Biochemist: The target is a MobA-like NTP transferase domain-containing protein from Pseudomonadota: MTSAAMTSMMSRTAIILVASGLSRRFGRRDKLTANLAGRPLVEHAARAIATLNPLTRVAVCPSGSPAIGEQLIDRFVIAVNKKPKQGLGHSIALGAQIALQFKPDQIMVCMGDMPFIEPWLLEAIAARRANGDADIVHAGGPDRPHPPTIFGPACFEQLAALDGDDGAKALLKSNSLRVVAFSGPAPLLLDVDTRDDLELAHRQIDIRTRYAERREMPAALRVPVPGPRLAHETQIDPATGDPRVRSKALGAG

The starting nanobody, numbered sequentially rather than by an antibody scheme, is: QVKLQQSGGGLVQPGGSLRLSCAASESLRRVDHMGWYRQAPGNQRELVATINREGGINYADSVKGRFTISRDNAKNTVYLQMNNLEPGDTAVYYCNLFTNSIYTENGAYWGQGTQVTVSS

A model of the two together, with the target as the first chain:
Amino acid sequence: MTSAAMTSMMSRTAIILVASGLSRRFGRRDKLTANLAGRPLVEHAARAIATLNPLTRVAVCPSGSPAIGEQLIDRFVIAVNKKPKQGLGHSIALGAQIALQFKPDQIMVCMGDMPFIEPWLLEAIAARRANGDADIVHAGGPDRPHPPTIFGPACFEQLAALDGDDGAKALLKSNSLRVVAFSGPAPLLLDVDTRDDLELAHRQIDIRTRYAERREMPAALRVPVPGPRLAHETQIDPATGDPRVRSKALGAG
Amino acid sequence: QVKLQQSGGGLVQPGGSLRLSCAASESLRRVDHMGWYRQAPGNQRELVATINREGGINYADSVKGRFTISRDNAKNTVYLQMNNLEPGDTAVYYCNLFTNSIYTENGAYWGQGTQVTVSS
Repeated sequence: MTSAAMTSMMSRTAIILVASGLSRRFGRRDKLTANLAGRPLVEHAARAIATLNPLTRVAVCPSGSPAIGEQLIDRFVIAVNKKPKQGLGHSIALGAQIALQFKPDQIMVCMGDMPFIEPWLLEAIAARRANGDADIVHAGGPDRPHPPTIFGPACFEQLAALDGDDGAKALLKSNSLRVVAFSGPAPLLLDVDTRDDLELAHRQIDIRTRYAERREMPAALRVPVPGPRLAHETQIDPATGDPRVRSKALGAG
Repeated sequence: QVKLQQSGGGLVQPGGSLRLSCAASESLRRVDHMGWYRQAPGNQRELVATINREGGINYADSVKGRFTISRDNAKNTVYLQMNNLEPGDTAVYYCNLFTNSIYTENGAYWGQGTQVTVSS
């Protein structure tokens, strides 16, 4: 799948970021405003989505917590949810009702409590549906649906009418719709539901940062790898882009 | 009640150009998306171009390279420069503006439509 083709599919995609759930298992504070590595939890998913140029970005935000909407309004069209107790289905429906006004070819639903989603994953899911005959593509495994989830036109009427706590579960289990699992990497799909989950998310960011620092040496500082005749085995994994066999450099053209 | 005033349009020959504009009659506090849609007789209304507040632009494939959308945020006005027009561009063109607030229900405001006709 080429980068240009994935960008083209995104331009016909509306993305909904659900940021309106109740934080009952997180205690009294809104989990989406909790700090994760120096940013509100919701901002991690929002930043990934904001690097893309979809037809529109819609954020479903609770009226009772305007701080979430204030975080998102500069990059998202806000769908205000005055009834967050009506569940995930209601939140999705509010987002879909706004998204459909832009006449998209597909609608993607992302969750605000998934801080590790990445732009490439979203582009790949959108391209997978657009270039095939699936009605629904989700990021999970074949027997374990998981957002992000993208929906084609056969789903639009039902998406806009959802209610209750089960979200789009009935669509994912439909015998009349073709549902395809993308099987995205599990670490990108981690969600934060409890304070323990938030602590695990901090740990995951720490691990990824330490791993990236060990591997992200600026190209100007890397020791050039001599040709094979000059014993360069002390340096670089050829499969991942070491300098002489495969170089990984910041900002490399 | 916000009203959208469209101007421009008319009859042109193939290869010609037109510029459409669309403005709110009153100030809107925050307009996020502006766009152009078109509808030919017997067809559904289809997207032509959108521009968001950050300047992100989406074009229909059929108009890329020929049409240019732009906006003037101070005037809540959206423009569509249409170059190298083809008979297939004949349609009623509708503008829309989409508001964005955390306190009010958001939605699109639509213009009444402007006929564009491309014929020899």

How does it sit?

Structural biologist: All structures and outcomes here are computed predictions, with no assay behind them. CDR3 lies along the target strand carrying Val77 and Ile78, reaching the helices on either side. CDR1 and CDR2 meet the target's loop at Asn53 to Leu55 and form salt bridges to its Asp74 and Arg57.

Biochemist: What about Thr50→Ser + Ile102→Thr? The binder's Thr50 grazes target Leu55, and its Ile102 packs against target Gly69, Glu70, Ile73 and Ile78.

Structural biologist: That variant is far inferior by the score, with no reliable pose. A smaller, polar residue at 102 probably covers those isoleucines poorly, though Ser50 may contribute.

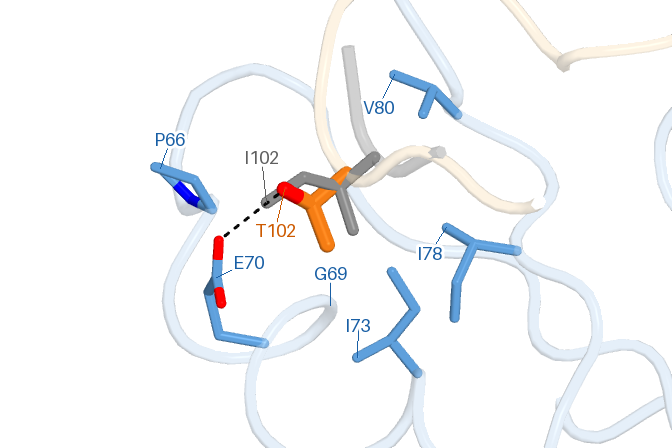
Ile102→Thr near target Ile73 and Ile78, with the old side chain gray, the new orange and target residues blue. These views use one predicted model apiece and draw its polar contacts as dashes; only those that persist from model to model count as bonds in the text.

Biochemist: And Asn58→Ser + Asn100→Gly? Asn58 touches target Ser11 and Leu55 and hydrogen-bonds to the Pro54 backbone; Asn100 bonds to the target backbone at Ile73, Phe76 and Ile78.

Structural biologist: Far inferior by the score, and the placement becomes uncertain. Removing two amides plausibly costs anchors on the target's backbone.

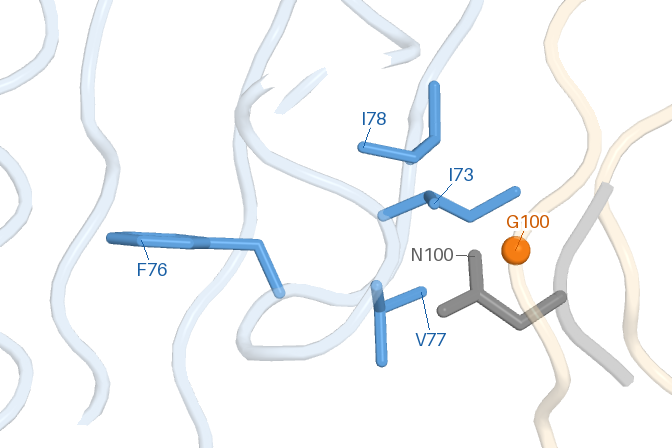
Asn100→Gly beside target Ile73, Phe76, Val77 and Ile78.

Biochemist: Asn100→Tyr + Ile102→Trp changes two residues that both rest on target Ile73. What happens?

Structural biologist: By the score it is far inferior, without a dependable pose. The rings may be too bulky here, and tyrosine cannot reproduce the amide's bonding.

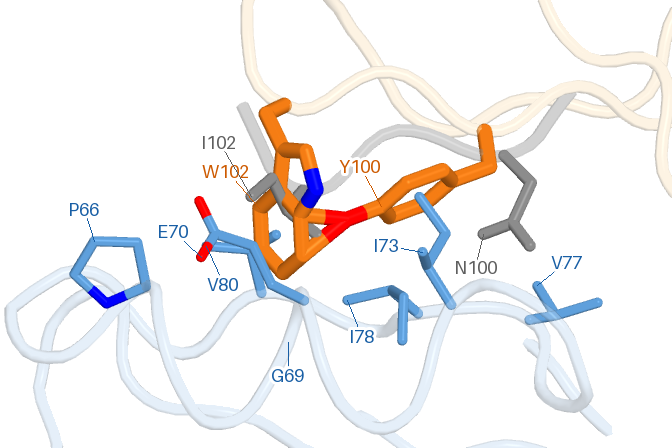
Asn100→Tyr + Ile102→Trp laid onto the earlier pose, near target Ile73, Val77 and Ile78.

Biochemist: How about Glu54→Asp + Ile102→Tyr? Glu54 pairs with target Arg57, and Ile102 covers target Ile73 and Ile78.

Structural biologist: It is inferior by the score. Asp54 keeps the salt bridge, while Tyr102 bonds to the backbone of target Pro62 and Ser63 and packs against Pro66, Gly69 and Val80. Leaving the isoleucines may cost more than those contacts repay.

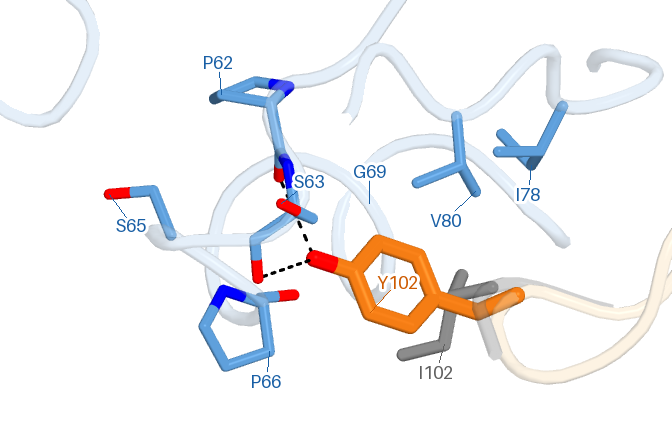
Ile102→Tyr with target Pro62, Ser63, Pro66, Gly69 and Val80.

Biochemist: Take His33→Gln + Phe98→Thr. His33 bonds to the target's Leu55 backbone and touches its Thr56 and Phe102; Phe98 meets target Val77, Gln101 and Phe102.

Structural biologist: This one is far inferior by the score and finds no convincing pose. Losing the ring against a hydrophobic patch is a plausible cause, but the mutations aren't separated.

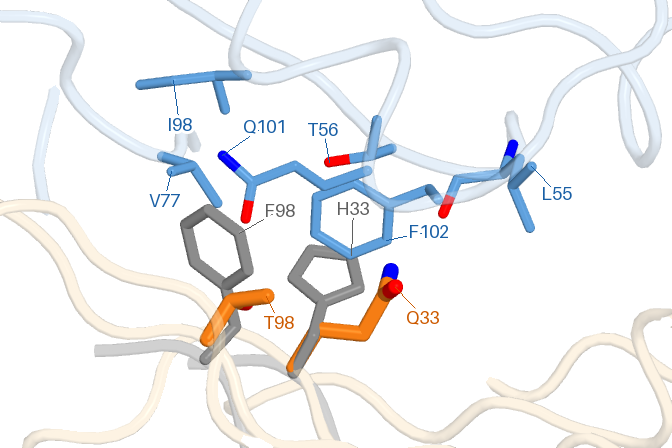
His33→Gln + Phe98→Thr laid onto the earlier pose, near target Leu55, Val77 and Phe102.

Biochemist: What of Thr99→Val + Tyr103→Trp? Thr99 has no consistent contact, and Tyr103 only brushes target Glu70.

Structural biologist: The pair is inferior by the score. Trp103 packs against target Pro66 and Val99 stays off the interface, so the contacts don't explain the drop.

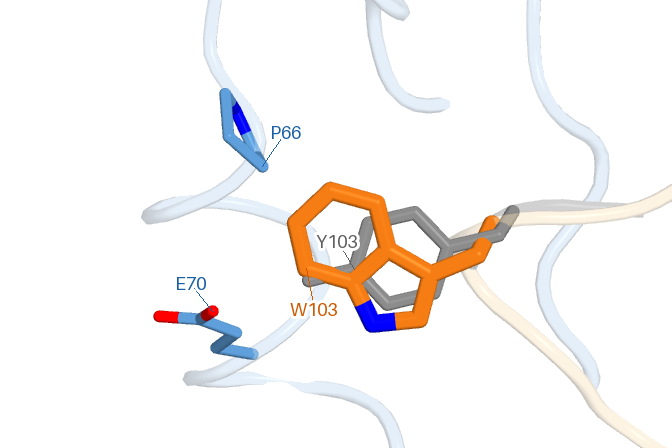
Tyr103→Trp beside target Pro66 and Glu70.

Biochemist: And Arg30→Gly + Ile102→Val? Arg30 pairs with target Asp74, and both old residues lean on target Ile73.

Structural biologist: Far inferior by the score, with no trustworthy pose. A lost charge pair, reduced hydrophobic cover or a looser CDR1 could each matter.

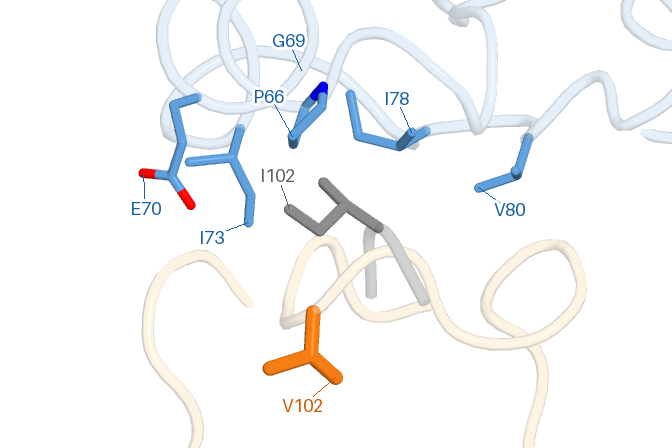
Ile102→Val near target Gly69, Glu70, Ile73 and Ile78.

Biochemist: Consider Arg30→Lys + Thr104→Arg. Arg30 holds target Ile73 and Asp74, while Thr104 skims target Val80.

Structural biologist: By the score, the variant is far inferior. Lys30 makes no lasting contact, and Arg104 still only skims Val80. Positive charge alone seems insufficient at 30, although Arg104 could also hurt.

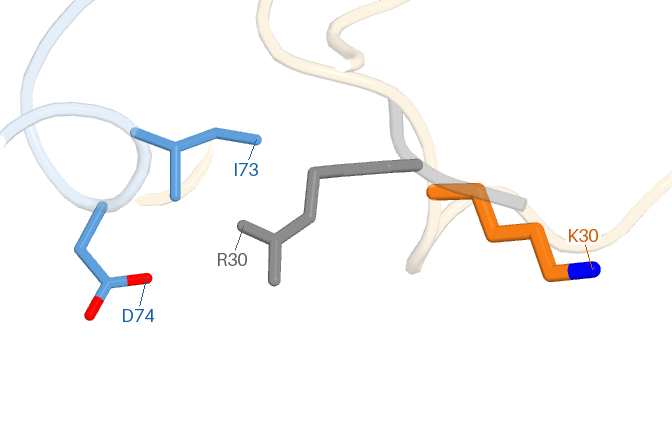
Arg30→Lys beside target Ile73 and Asp74.

Biochemist: What does Glu54→Leu + Gly56→Ser do? Glu54 has its salt bridge to target Arg57, and Gly56 lightly touches target Asn53.

Structural biologist: It comes out inferior by the score. Leu54 packs against target Arg75, and Ser56 only grazes target Asn53 and Arg57, probably a poor trade for the salt bridge.

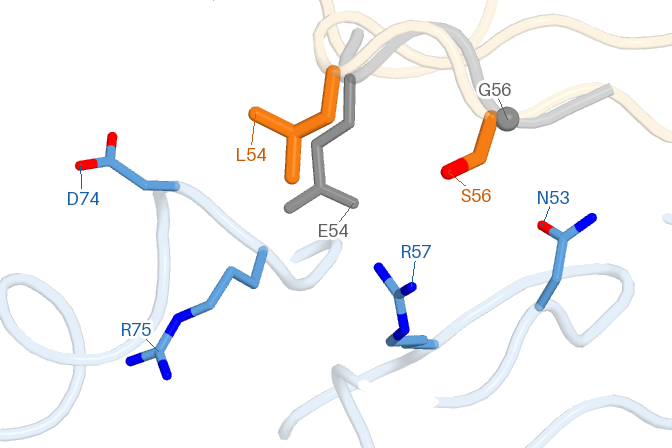
Glu54→Leu + Gly56→Ser with target Asn53, Arg57, Asp74 and Arg75.

Biochemist: How does Ile57→Leu + Phe98→Ser fare? Ile57 has a backbone hydrogen bond with target Asn53; Phe98 sits against target Val77, Gln101 and Phe102.

Structural biologist: Far inferior by the score, and no pose is convincing. Leucine could keep a backbone bond, so suspicion falls on another small polar residue at 98. The starting design remains the running best.

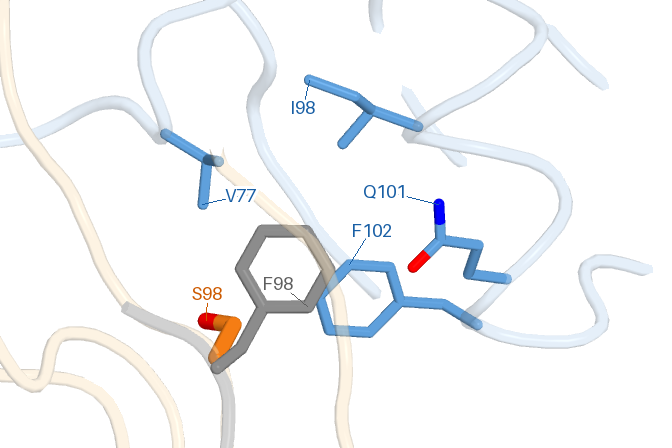
Phe98→Ser near target Val77, Ile98, Gln101 and Phe102.

Biochemist: And Asp32→Tyr + Ala108→Met? Asp32 packs against target Val77, and Ala108 just reaches target Gln101.

Structural biologist: This variant is superior by the score and becomes the running best. Tyr32 spreads over target Arg75, Phe76 and Val77, bonding to Arg57 and the Arg75 backbone. Met108 packs against target Gln101 and Phe102. Both probably bury more surface, though the binder's Arg30 and Asn100 loosen their packing on target Ile73.

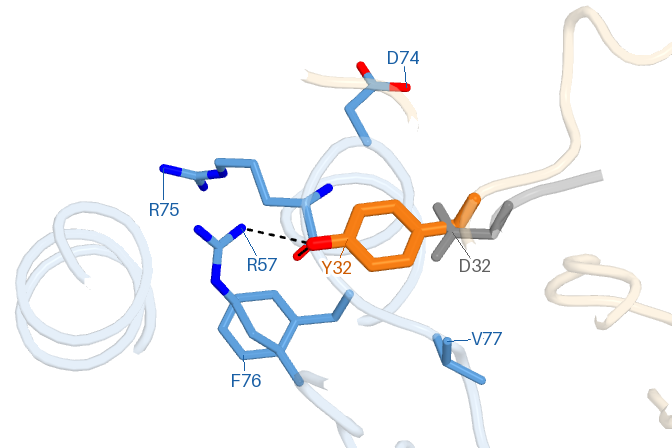
Asp32→Tyr with target Arg57, Asp74, Arg75, Phe76 and Val77.

Biochemist: From there, what about Asn100→Ser + Ile102→Leu? Asn100 still bonds to the target backbone at Ile73, Phe76 and Ile78, and Ile102 covers both isoleucines.

Structural biologist: Against the running best, it is inferior by the score. Of those bonds Ser100 keeps only the one to Ile78, and Leu102 loses Ile73. The fit seems to depend on exact side-chain length and branching.

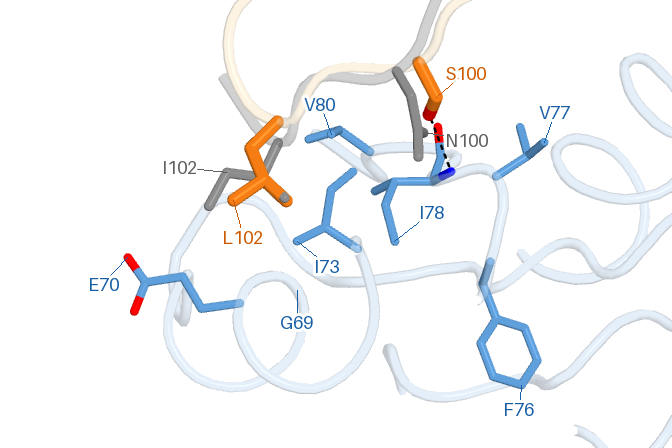
Asn100→Ser + Ile102→Leu near target Ile73, Phe76, Val77 and Ile78.

Biochemist: And Arg30→Ser + Asn58→Ser? Arg30 now only brushes target Ile73, while Asn58 touches target Ser11 and bonds to Asn53 and the Pro54 backbone.

Structural biologist: The result is far inferior by the score. Ser30 has no stable contact, Ser58 merely grazes Ser11 and Asn53, and Tyr32 loses its bond to target Arg57. Serine is probably too short at 58.

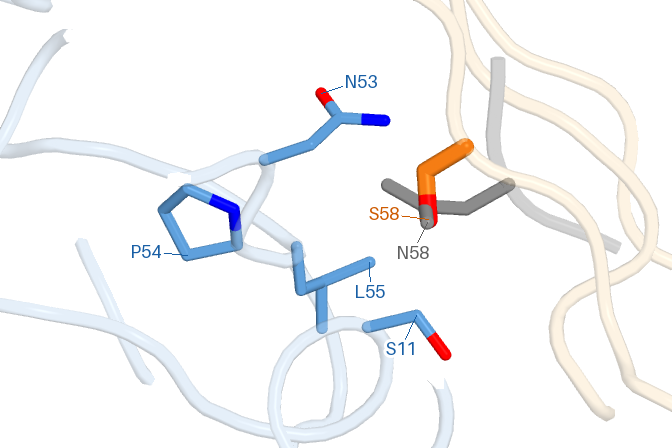
Asn58→Ser beside target Ser11, Asn53, Pro54 and Leu55.

Biochemist: What happens with His33→Glu + Glu54→Asp? His33 rests on target Thr56 and Phe102, and Glu54 pairs with target Arg57.

Structural biologist: That is inferior by the score. Glu33 keeps the packing and adds target Val77, and Asp54 keeps the bridge, but the binder's Tyr37 loses a bond to the target's Phe102 backbone. A charge among nonpolar neighbours may be costly.

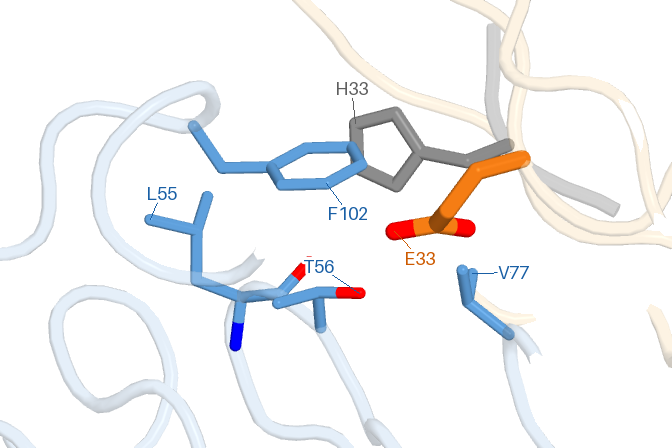
His33→Glu with target Leu55, Thr56, Val77 and Phe102.

Biochemist: How about His33→Gln + Met34→Ala? His33 lies against target Thr56 and Phe102; Met34 has no regular target contact.

Structural biologist: Superior by the score, so both mutations carry forward. Gln33 bonds to target Thr56 and the Leu55 backbone while packing against Phe102. A neutral amide seems to suit this spot, which points to Thr98 in the earlier Gln33 variant. Ala34 stays off the interface, and any indirect effect is unknown.

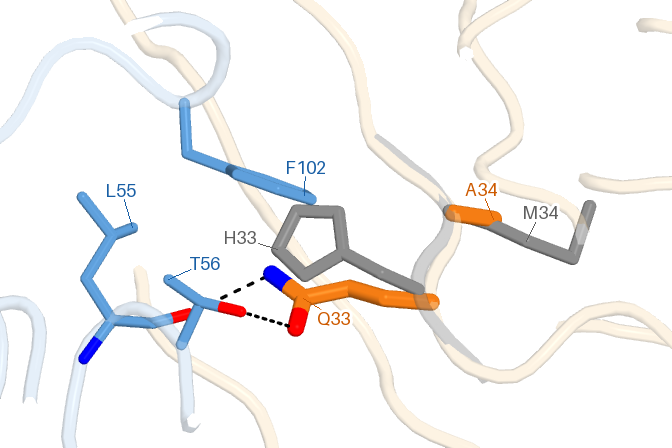
His33→Gln + Met34→Ala with target Leu55, Thr56 and Phe102.

Biochemist: And Tyr32→Ile + Thr99→Val? Tyr32 covers target Asp74 through Val77 and bonds to Arg57 and the Arg75 backbone; Thr99 makes no steady contact.

Structural biologist: By the score it is superior, and it becomes the running best. Ile32 keeps the packing without the hydrogen bonds, and Asn100 regains its packing on target Ile73. Nonpolar cover may be what counts at 32, though Val99, still off the target, could help shape CDR3.

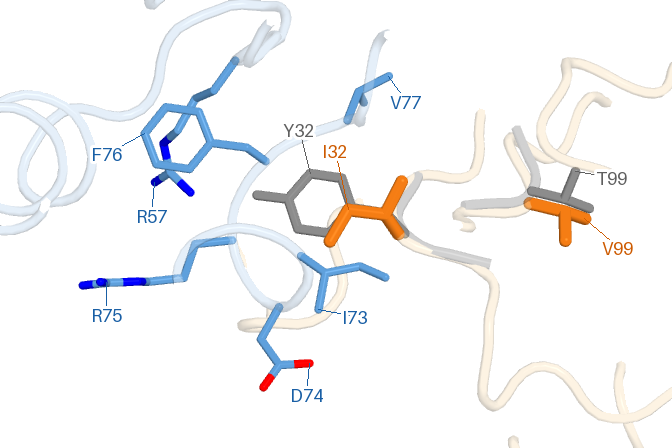
Tyr32→Ile + Thr99→Val near target Arg57, Ile73 and Asp74 through Val77.

Biochemist: Which design is best overall?

Structural biologist: That one, carrying Asp32→Ile + His33→Gln + Met34→Ala + Thr99→Val + Ala108→Met. It is far superior to the start by the score, with a confidently predicted interface: QVKLQQSGGGLVQPGGSLRLSCAASESLRRVIQAGWYRQAPGNQRELVATINREGGINYADSVKGRFTISRDNAKNTVYLQMNNLEPGDTAVYYCNLFVNSIYTENGMYWGQGTQVTVSS

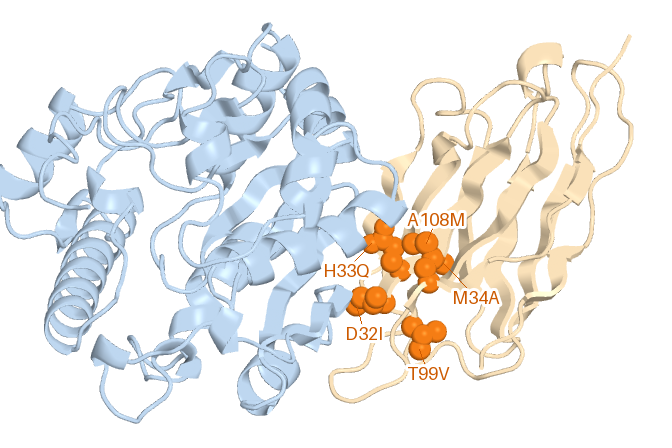
The final complex, target pale blue and binder pale orange, with side chains that differ from the start as orange spheres.

Biochemist: So what does this target want?

Structural biologist: Every mutation came paired, so individual preferences are inferences. The predictions favor hydrophobic cover: binder Ile32 over target Asp74 through Val77, Phe98 and Met108 around target Phe102, and Ile102 against target Ile73 and Ile78. They favor neutral amides that bond to the target's backbone, namely Gln33, Asn58 and Asn100, plus Glu54 opposite target Arg57. Arg30 is worth keeping, although in the final design it is the binder's Arg53 that pairs with target Asp74.

They disfavor small polar residues at binder position 98, shortening 58 or 100, a negative charge at 33, and aromatic rings at 100 or 102. Even variants with valine or leucine in place of Ile102 are inferior by the score.